Fitting a nanobody to a hydrophobic patch on a DUF2505 protein

How do you grip a surface that offers so few polar side chains? This site, on a DUF2505 domain-containing protein from Sciscionella, consists mostly of leucine, valine, proline, alanine and glycine spread over helices and loops. A binder must work largely with nonpolar shapes and exposed backbone. Every complex described here is a computed model, and every outcome is a prediction rather than a measurement.

The target sequence, which may be one domain of the protein, is: MARSIEHRTTFSADAKTVHDALVDKQFINAKLAKLGGPHAQLTEHRVDAAATRIHTKHGIPAQKLPGPVRALLGGDLTIVRTEEWRADGDGYRGEISVTVPNAPGALTGTSRITGAQGSSTQELRGEIKVSIPVVGSKVEESVSGHIIKLLDNEAAFLAEWLGSGE

The starting binder, a 121-residue nanobody, is: QVQLQESGGGVVGPGGSLRLACAFSGRTSNINSMAWFRQTPGEERDFVAAINLRSGRTSYGDFVEGRFTITRDNAKNTVNLQMNFLKPEDTADYYCAAYERLSGSKWKVYWGQGTQVTVSS

Computed backbone of the complex, before any changes:
Amino acid sequence: MARSIEHRTTFSADAKTVHDALVDKQFINAKLAKLGGPHAQLTEHRVDAAATRIHTKHGIPAQKLPGPVRALLGGDLTIVRTEEWRADGDGYRGEISVTVPNAPGALTGTSRITGAQGSSTQELRGEIKVSIPVVGSKVEESVSGHIIKLLDNEAAFLAEWLGSGE
Amino acid sequence: QVQLQESGGGVVGPGGSLRLACAFSGRTSNINSMAWFRQTPGEERDFVAAINLRSGRTSYGDFVEGRFTITRDNAKNTVNLQMNFLKPEDTADYYCAAYERLSGSKWKVYWGQGTQVTVSS
């Protein structure tokens, strides 16, 4: 059974400014260096008329994984994150996917950035499913907590980035 | 097909020790990890310990608190659970499980028939 995940944050910047930073290569690389863990890297960044497509790898150190996941996966976890951002009305919509190569976990969701002059809100709504027999739901619960913390840290880093004039 | 056979269960007083063994056989080349679970009547199976057969990395349920150790004997295709300082709340059926990684992101689990551990107070 999948577990719902939601995350909401506000920024002292309009939606365009937040979106443009989120899809900027320099920001993405800085975020990965600070928050991405072992072997983090930007693996694809494409901009065309319809959308911006971003693929990244993130590392999760083994000590942050739930017990069953640590033993079953044997070490640090590498996750593949994909994002596809499009304009959506006066704001932006991103389709987000997180997968783990050779392992039974996935998150899918939609991120929306809305707002007006000087202020915006980013809201992620998604689902995480871990298809490991017997322990899947307990792992889903633990992993969702780590994802929320990561999203909090990314939001704080973005707020700092925007405040520095970058 | 993978077959699992547990042994070593029994009755012990509080503070005592038991050593469970799980022999695995059959088509074992795709078995990624071995684990122990326990179950009391009317409850779901609870995670006890696991070992990754490639890396040797181990993990334990929070309630273990350093009292149990999972080890592997590669020569005998067995996984052992040394249980020390046993408490009445450790009384349960203990099951061995083998996790096979299928292609893609899918996994399959194989179960033994279980072995009873009783810690009488």

Residues are numbered sequentially along each chain, without an antibody numbering scheme. At the start, the binder's CDR1 and CDR2 loops meet the target between G67 and G75. CDR3 reaches target L72 and the loops around P104 and P133, while framework aromatics cover target P68, V134 and V135. Each variant is built on the running best and compared with it, and substitutions always refer to the binder.

What does S59G do in CDR2? Predicted affinity is much higher, and this variant becomes the running best. The serine rests against target G67 and hydrogen bonds to its backbone, whereas glycine only brushes target G67, R70 and A71. Contacts alone do not explain the gain. Glycine's flexibility or lack of a side chain may let the binder settle more comfortably against this helix.

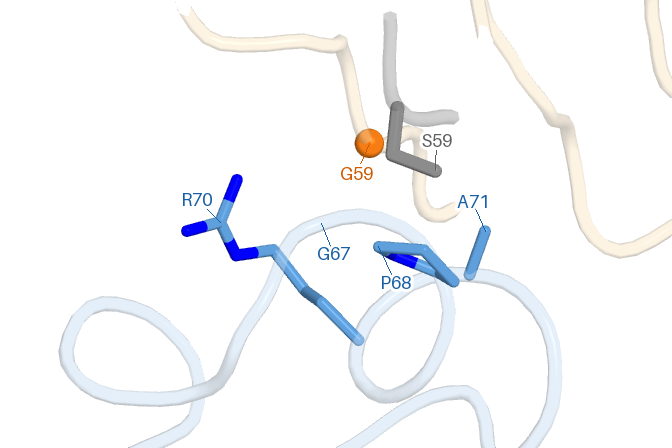
S59G beside target G67, P68, R70 and A71, with the old side chain in gray, the new one in orange and target residues in blue. Throughout, dashed lines are the polar contacts of just the one model drawn; some don't hold up in repeat predictions, and the text doesn't count them.

How about M34I+S105K, in CDR1 and CDR3? The pair ranks higher and is carried forward. Position 34 has no lasting target contact with either residue. At 105, serine lies against target P104, while lysine packs against A103 and hydrogen bonds to the backbone of V100 and A103. Its long reach to backbone oxygens is a plausible benefit, though an indirect contribution from M34I cannot be excluded.

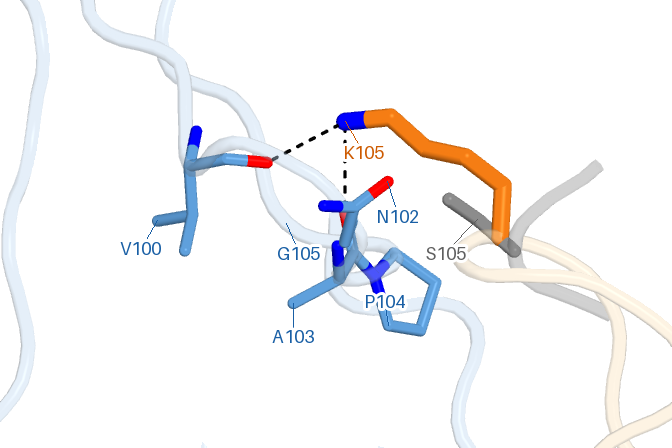
S105K with target V100, N102, A103, P104 and G105.

What happens with I51W+Y99R, in CDR2 and CDR3? This is predicted to be severely damaging. Binder I51 only grazes target A71, but Y99 packs against target L72 and P133 and hydrogen bonds to the P133 backbone. The variant yields no reliable binding pose, so its contacts cannot be read. Either the bulky tryptophan or a charge in a nonpolar spot could be responsible.

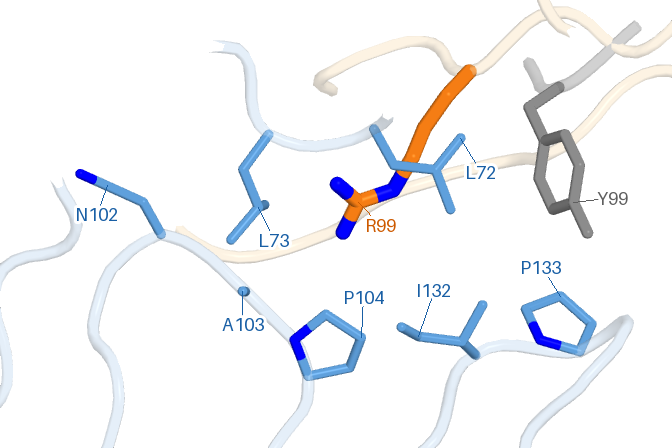
Y99R with target L72, L73, P104, I132 and P133.

Where does R57A+W107L, also in CDR2 and CDR3, leave the design? Predicted affinity is higher, making this the new running best. Arginine at 57 spreads over target A62, G74 and G75, while alanine meets only G74. At 107, leucine keeps the tryptophan's contacts with target L72, P104 and P133, trading L73 for I132. Binder K105 gains target P101 but loses its bond to A103, and binder Y99 leaves target L72. Leucine may fit this hydrophobic cluster more neatly, but the credit belongs to the pair.

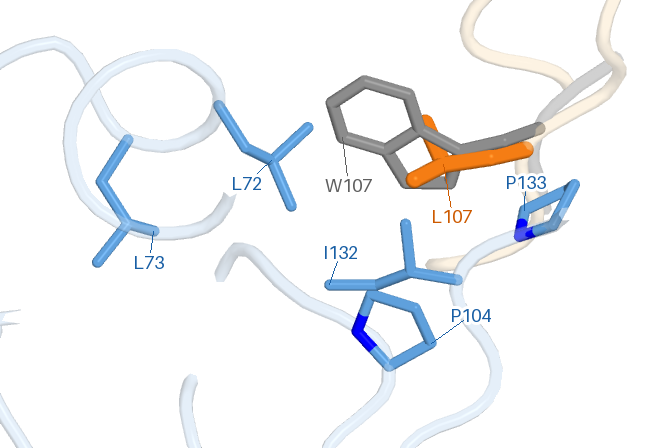
W107L among target L72, L73, P104, I132 and P133.

What is the effect of S33D in CDR1? The variant ranks far lower. Serine here is only in glancing contact with target A71, whereas aspartate presses against target L72. Binder N32 and N52 both lose their hydrogen bonds to the L72 backbone, and the salt bridge from binder D46 to target K138 disappears. A carboxylate probably sits poorly beside a leucine and backbone oxygens, disturbing its neighbours.

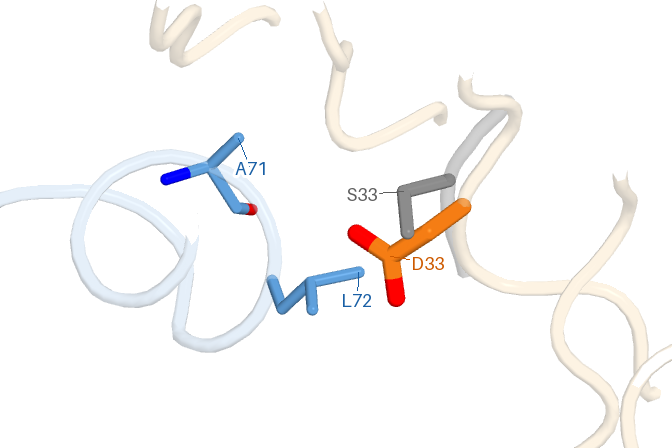
S33D next to target A71 and L72.

How does the CDR3 pair Y99V+L107I fare? Its predicted affinity is much lower. Valine gives up the tyrosine's packing on target I132 and P133 and its backbone hydrogen bond, barely reaching target L72. Isoleucine at 107 retains target P104 and I132 but loses L72 and P133. Both positions thus let go of P133, a plausible cause, though this variant cannot divide the blame.

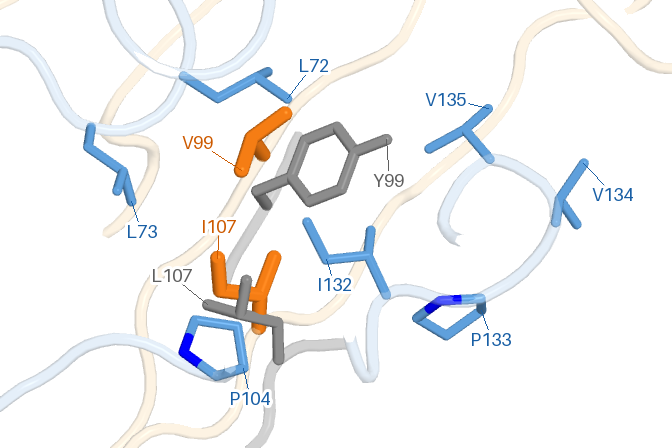
Y99V+L107I with target L72, P104, I132, P133 and V134.

And S33A+L107F, in CDR1 and CDR3? It is predicted to be tolerated, ranking about level, so the running best stays. Alanine at 33 only skims target A71 and L72. Phenylalanine at 107 loses target I132 but still covers L72, P104 and P133. Unless opposing effects cancel, a small neutral residue suffices at 33 and an aromatic ring can stand in for leucine at 107.

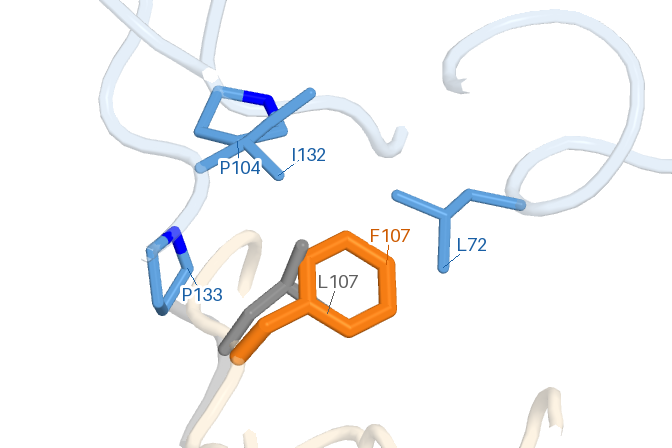
L107F with target L72, P104, I132 and P133.

What does S55H change in CDR2? Predicted affinity is essentially unchanged, and the substitution is not kept. Serine both packs against target G74 and hydrogen bonds to its backbone, while histidine keeps only the packing. That hydrogen bond appears dispensable, at least with a ring lying there instead.

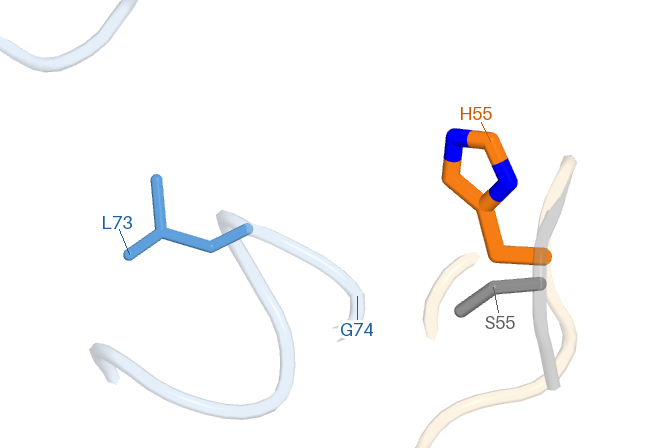
S55H beside target L73 and G74.

What comes of A57Y+K105G, in CDR2 and CDR3? The combination ranks lower. Tyrosine at 57 contacts target A62, R70 and G75 in place of G74. Glycine at 105 forfeits lysine's hydrogen bond to the target V100 backbone and its packing on P101, A103 and P104, leaving only faint contact with that loop. Losing this hold may be the cost, although renewed bulk at 57 could also matter.

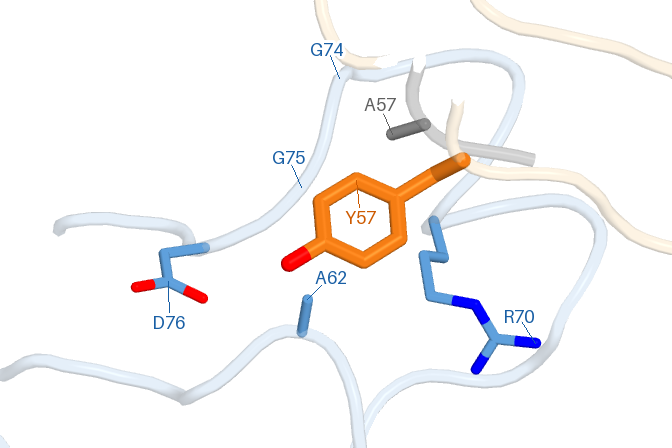
A57Y with target A62, R70, G74, G75 and D76.

How does the binder respond to N32V+Y99M, in CDR1 and CDR3? The predicted damage is large. Valine at 32 packs against target L73 but cannot reproduce asparagine's hydrogen bond to the L72 backbone. Methionine at 99 lies against target L72, abandoning I132 and P133, and the whole pose shifts. Even on a greasy site, nonpolar replacements may fail when the original polar groups help position the binder.

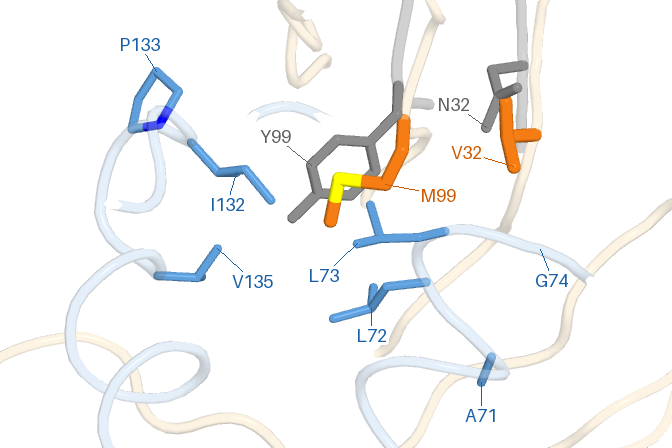
N32V+Y99M with target L72, L73, I132 and P133.

What about S55T+R101P, in CDR2 and CDR3? Predicted affinity is lower. Threonine preserves serine's packing and backbone hydrogen bond at target G74. Proline loses the arginine's hydrogen bond to the target N102 backbone and makes no stable contact of its own. The contacts therefore cast more suspicion on position 101.

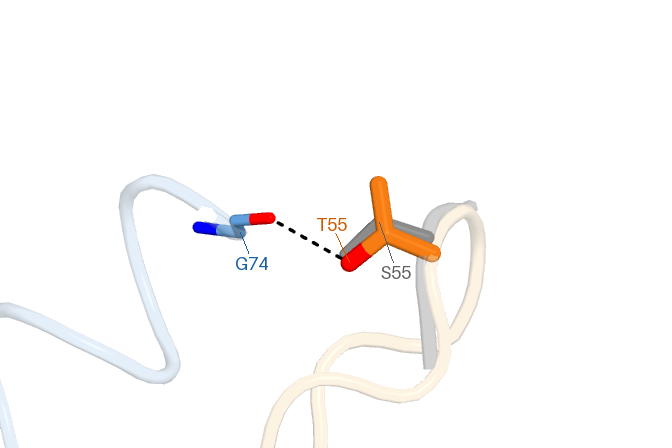
S55T beside target G74.

What if G59S restores the starting residue in CDR2? The variant ranks far below the running best. Serine hydrogen bonds to the backbone of target G67 and A71, which glycine only brushes. However, binder D46 loses target K138, binder F47 loses G67, and binder N52 loses its bond to L72. Serine's local bonds seem to come at the expense of the wider fit, consistent with the earlier swap at this position.

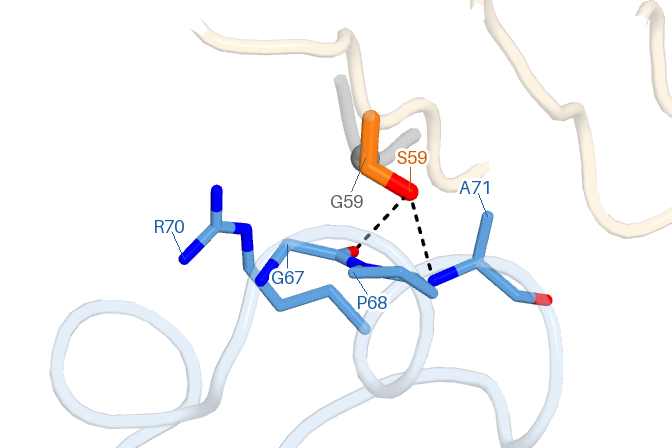
G59S with target G67, P68, R70 and A71.

How does N52V+L107V, in CDR2 and CDR3, compare? Its predicted affinity is far lower. Asparagine at 52 hydrogen bonds to the backbone of target A71 and L72 and packs against G74, while valine merely rests on A71. The shorter residue at 107 keeps target P104 and P133 but no longer reaches L72 or I132. Both positions lose target L72, and either loss could contribute.

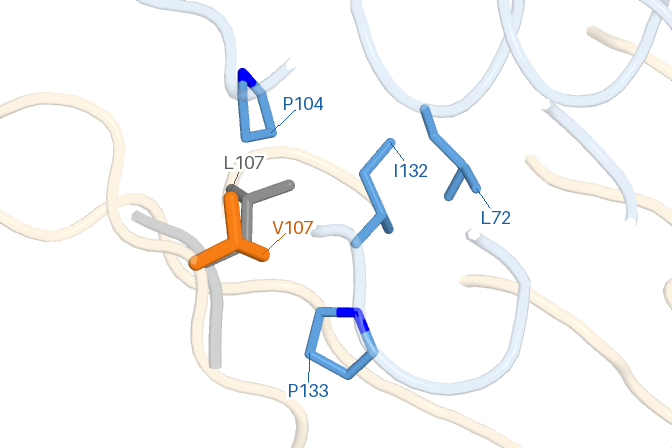
L107V with target L72, P104, I132 and P133.

What does G59D+R101Y, again in CDR2 and CDR3, bring? It is predicted to be damaging. Unlike glycine, aspartate packs against target G67 and P68 and forms a salt bridge with K138. But binder D46 loses its own bridge to K138, and binder F47 leaves G67 and P68, so existing contacts largely change hands. Tyrosine at 101 drops the bond to target N102, only grazing it and L73. Either substitution could explain the decline.

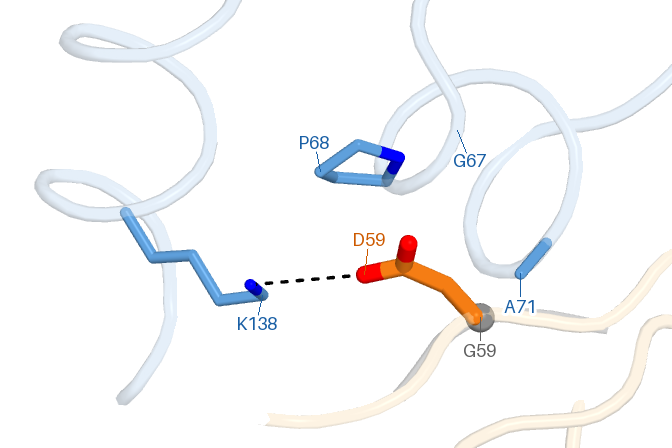
G59D with target G67, P68, A71 and K138, with the old binder laid onto the new pose.

What does Y99V do by itself? It ranks far lower. Valine again loses the packing on target I132 and P133 and the P133 backbone bond, hardly touching L72. Binder F37 also loses target V134. This substitution alone is enough for a drop like that of Y99V+L107I, leaving isoleucine's effect unknown. Tyrosine's combination of a broad ring and a hydrogen bond seems well matched to this proline-containing loop.

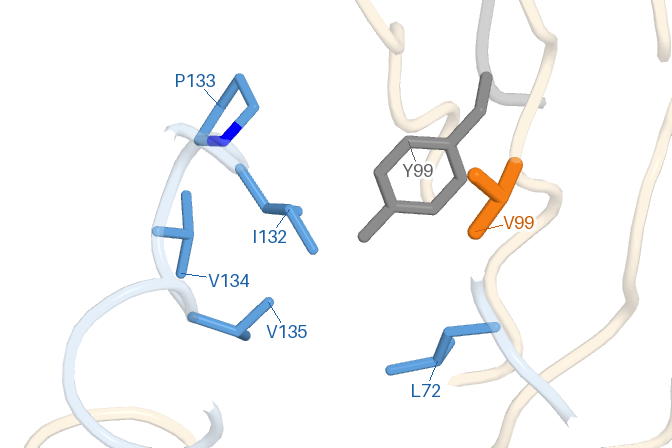
Y99V with target L72, I132, P133, V134 and V135.

How does N32Y+R101D, in CDR1 and CDR3, turn out? Predicted affinity falls sharply. The backbone hydrogen bonds to target L72 and N102 both vanish, and neither new residue holds a steady contact. Binder N52 and S55 also lose target G74. Tyrosine may be too large at 32, and aspartate cannot donate a bond as arginine does, but the effects are not separated.

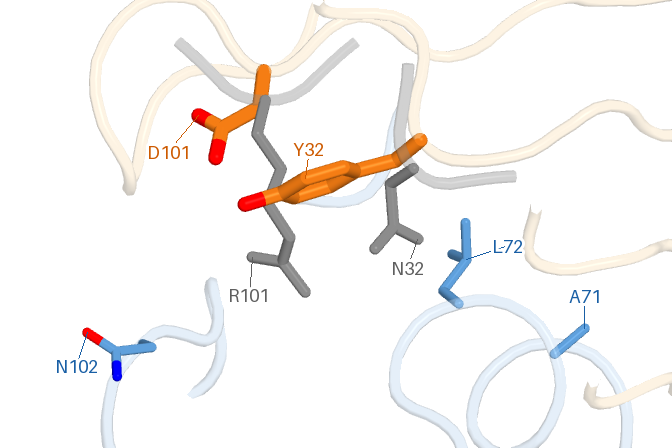
N32Y+R101D with target A71, L72 and N102.

What is the result of R101P alone? The variant ranks lower, as S55T+R101P does. The bond to the target N102 backbone is again lost with nothing in its place, so S55T is not needed to explain that earlier result. The missing donor is a likely cause, though proline may also constrain CDR3.

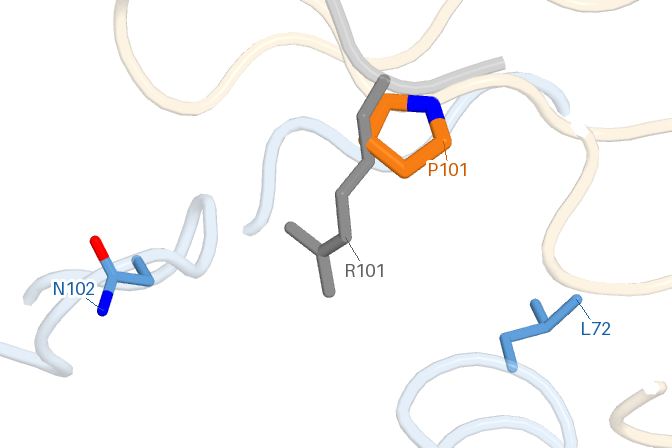
R101P near target L72 and N102.

What does N52G do in CDR2? Predicted affinity is lower. Glycine barely meets target A71, losing asparagine's bonds to the A71 and L72 backbone and its packing on G74. Binder S55 and A57 lose target G74 too, suggesting that the asparagine holds this part of CDR2 in place.

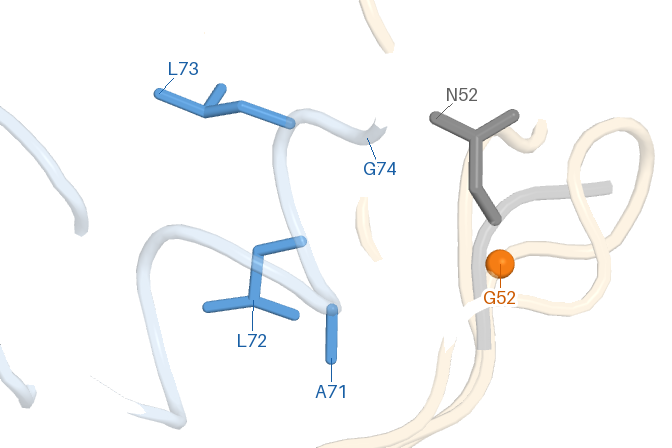
N52G with target A71, L72, L73 and G74.

The overall best is the variant that introduces R57A+W107L, carrying M34I+R57A+S59G+S105K+W107L in total. It ranks far higher than the starting nanobody, and its interface is predicted with confidence.

Its sequence is: QVQLQESGGGVVGPGGSLRLACAFSGRTSNINSIAWFRQTPGEERDFVAAINLRSGATGYGDFVEGRFTITRDNAKNTVNLQMNFLKPEDTADYYCAAYERLSGKKLKVYWGQGTQVTVSS

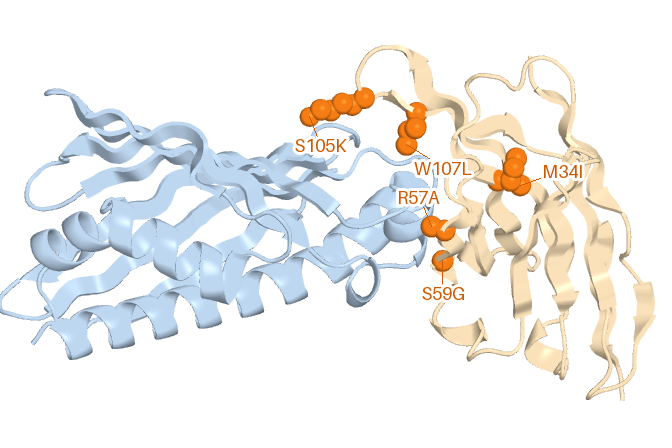
The whole final complex, with the target in pale blue, the binder in pale orange and side chains that differ from the start as orange spheres.

So what does this target want? The predictions favor hydrophobic cover combined with hydrogen bonds to its backbone. Binder Y99 supplies both at target P133. Leucine, or perhaps phenylalanine, at 107 spans target L72, P104 and P133, supported by binder F37, F47, V109 and W111 on the surrounding nonpolar surface, while binder D46 pairs with target K138. The favored backbone partners are asparagine at 52 and arginine at 101, with asparagine at 32 and lysine at 105 supported only by paired substitutions.

The predictions also favor glycine at 59, a small neutral residue at 33 and, less certainly, alanine at 57, while 55 accepts serine or histidine. They argue against aspartate at 33, serine at 59, replacing Y99 or stripping away the donors at 52 and 101. They also warn against adding a hydrogen bond or salt bridge that displaces contacts elsewhere.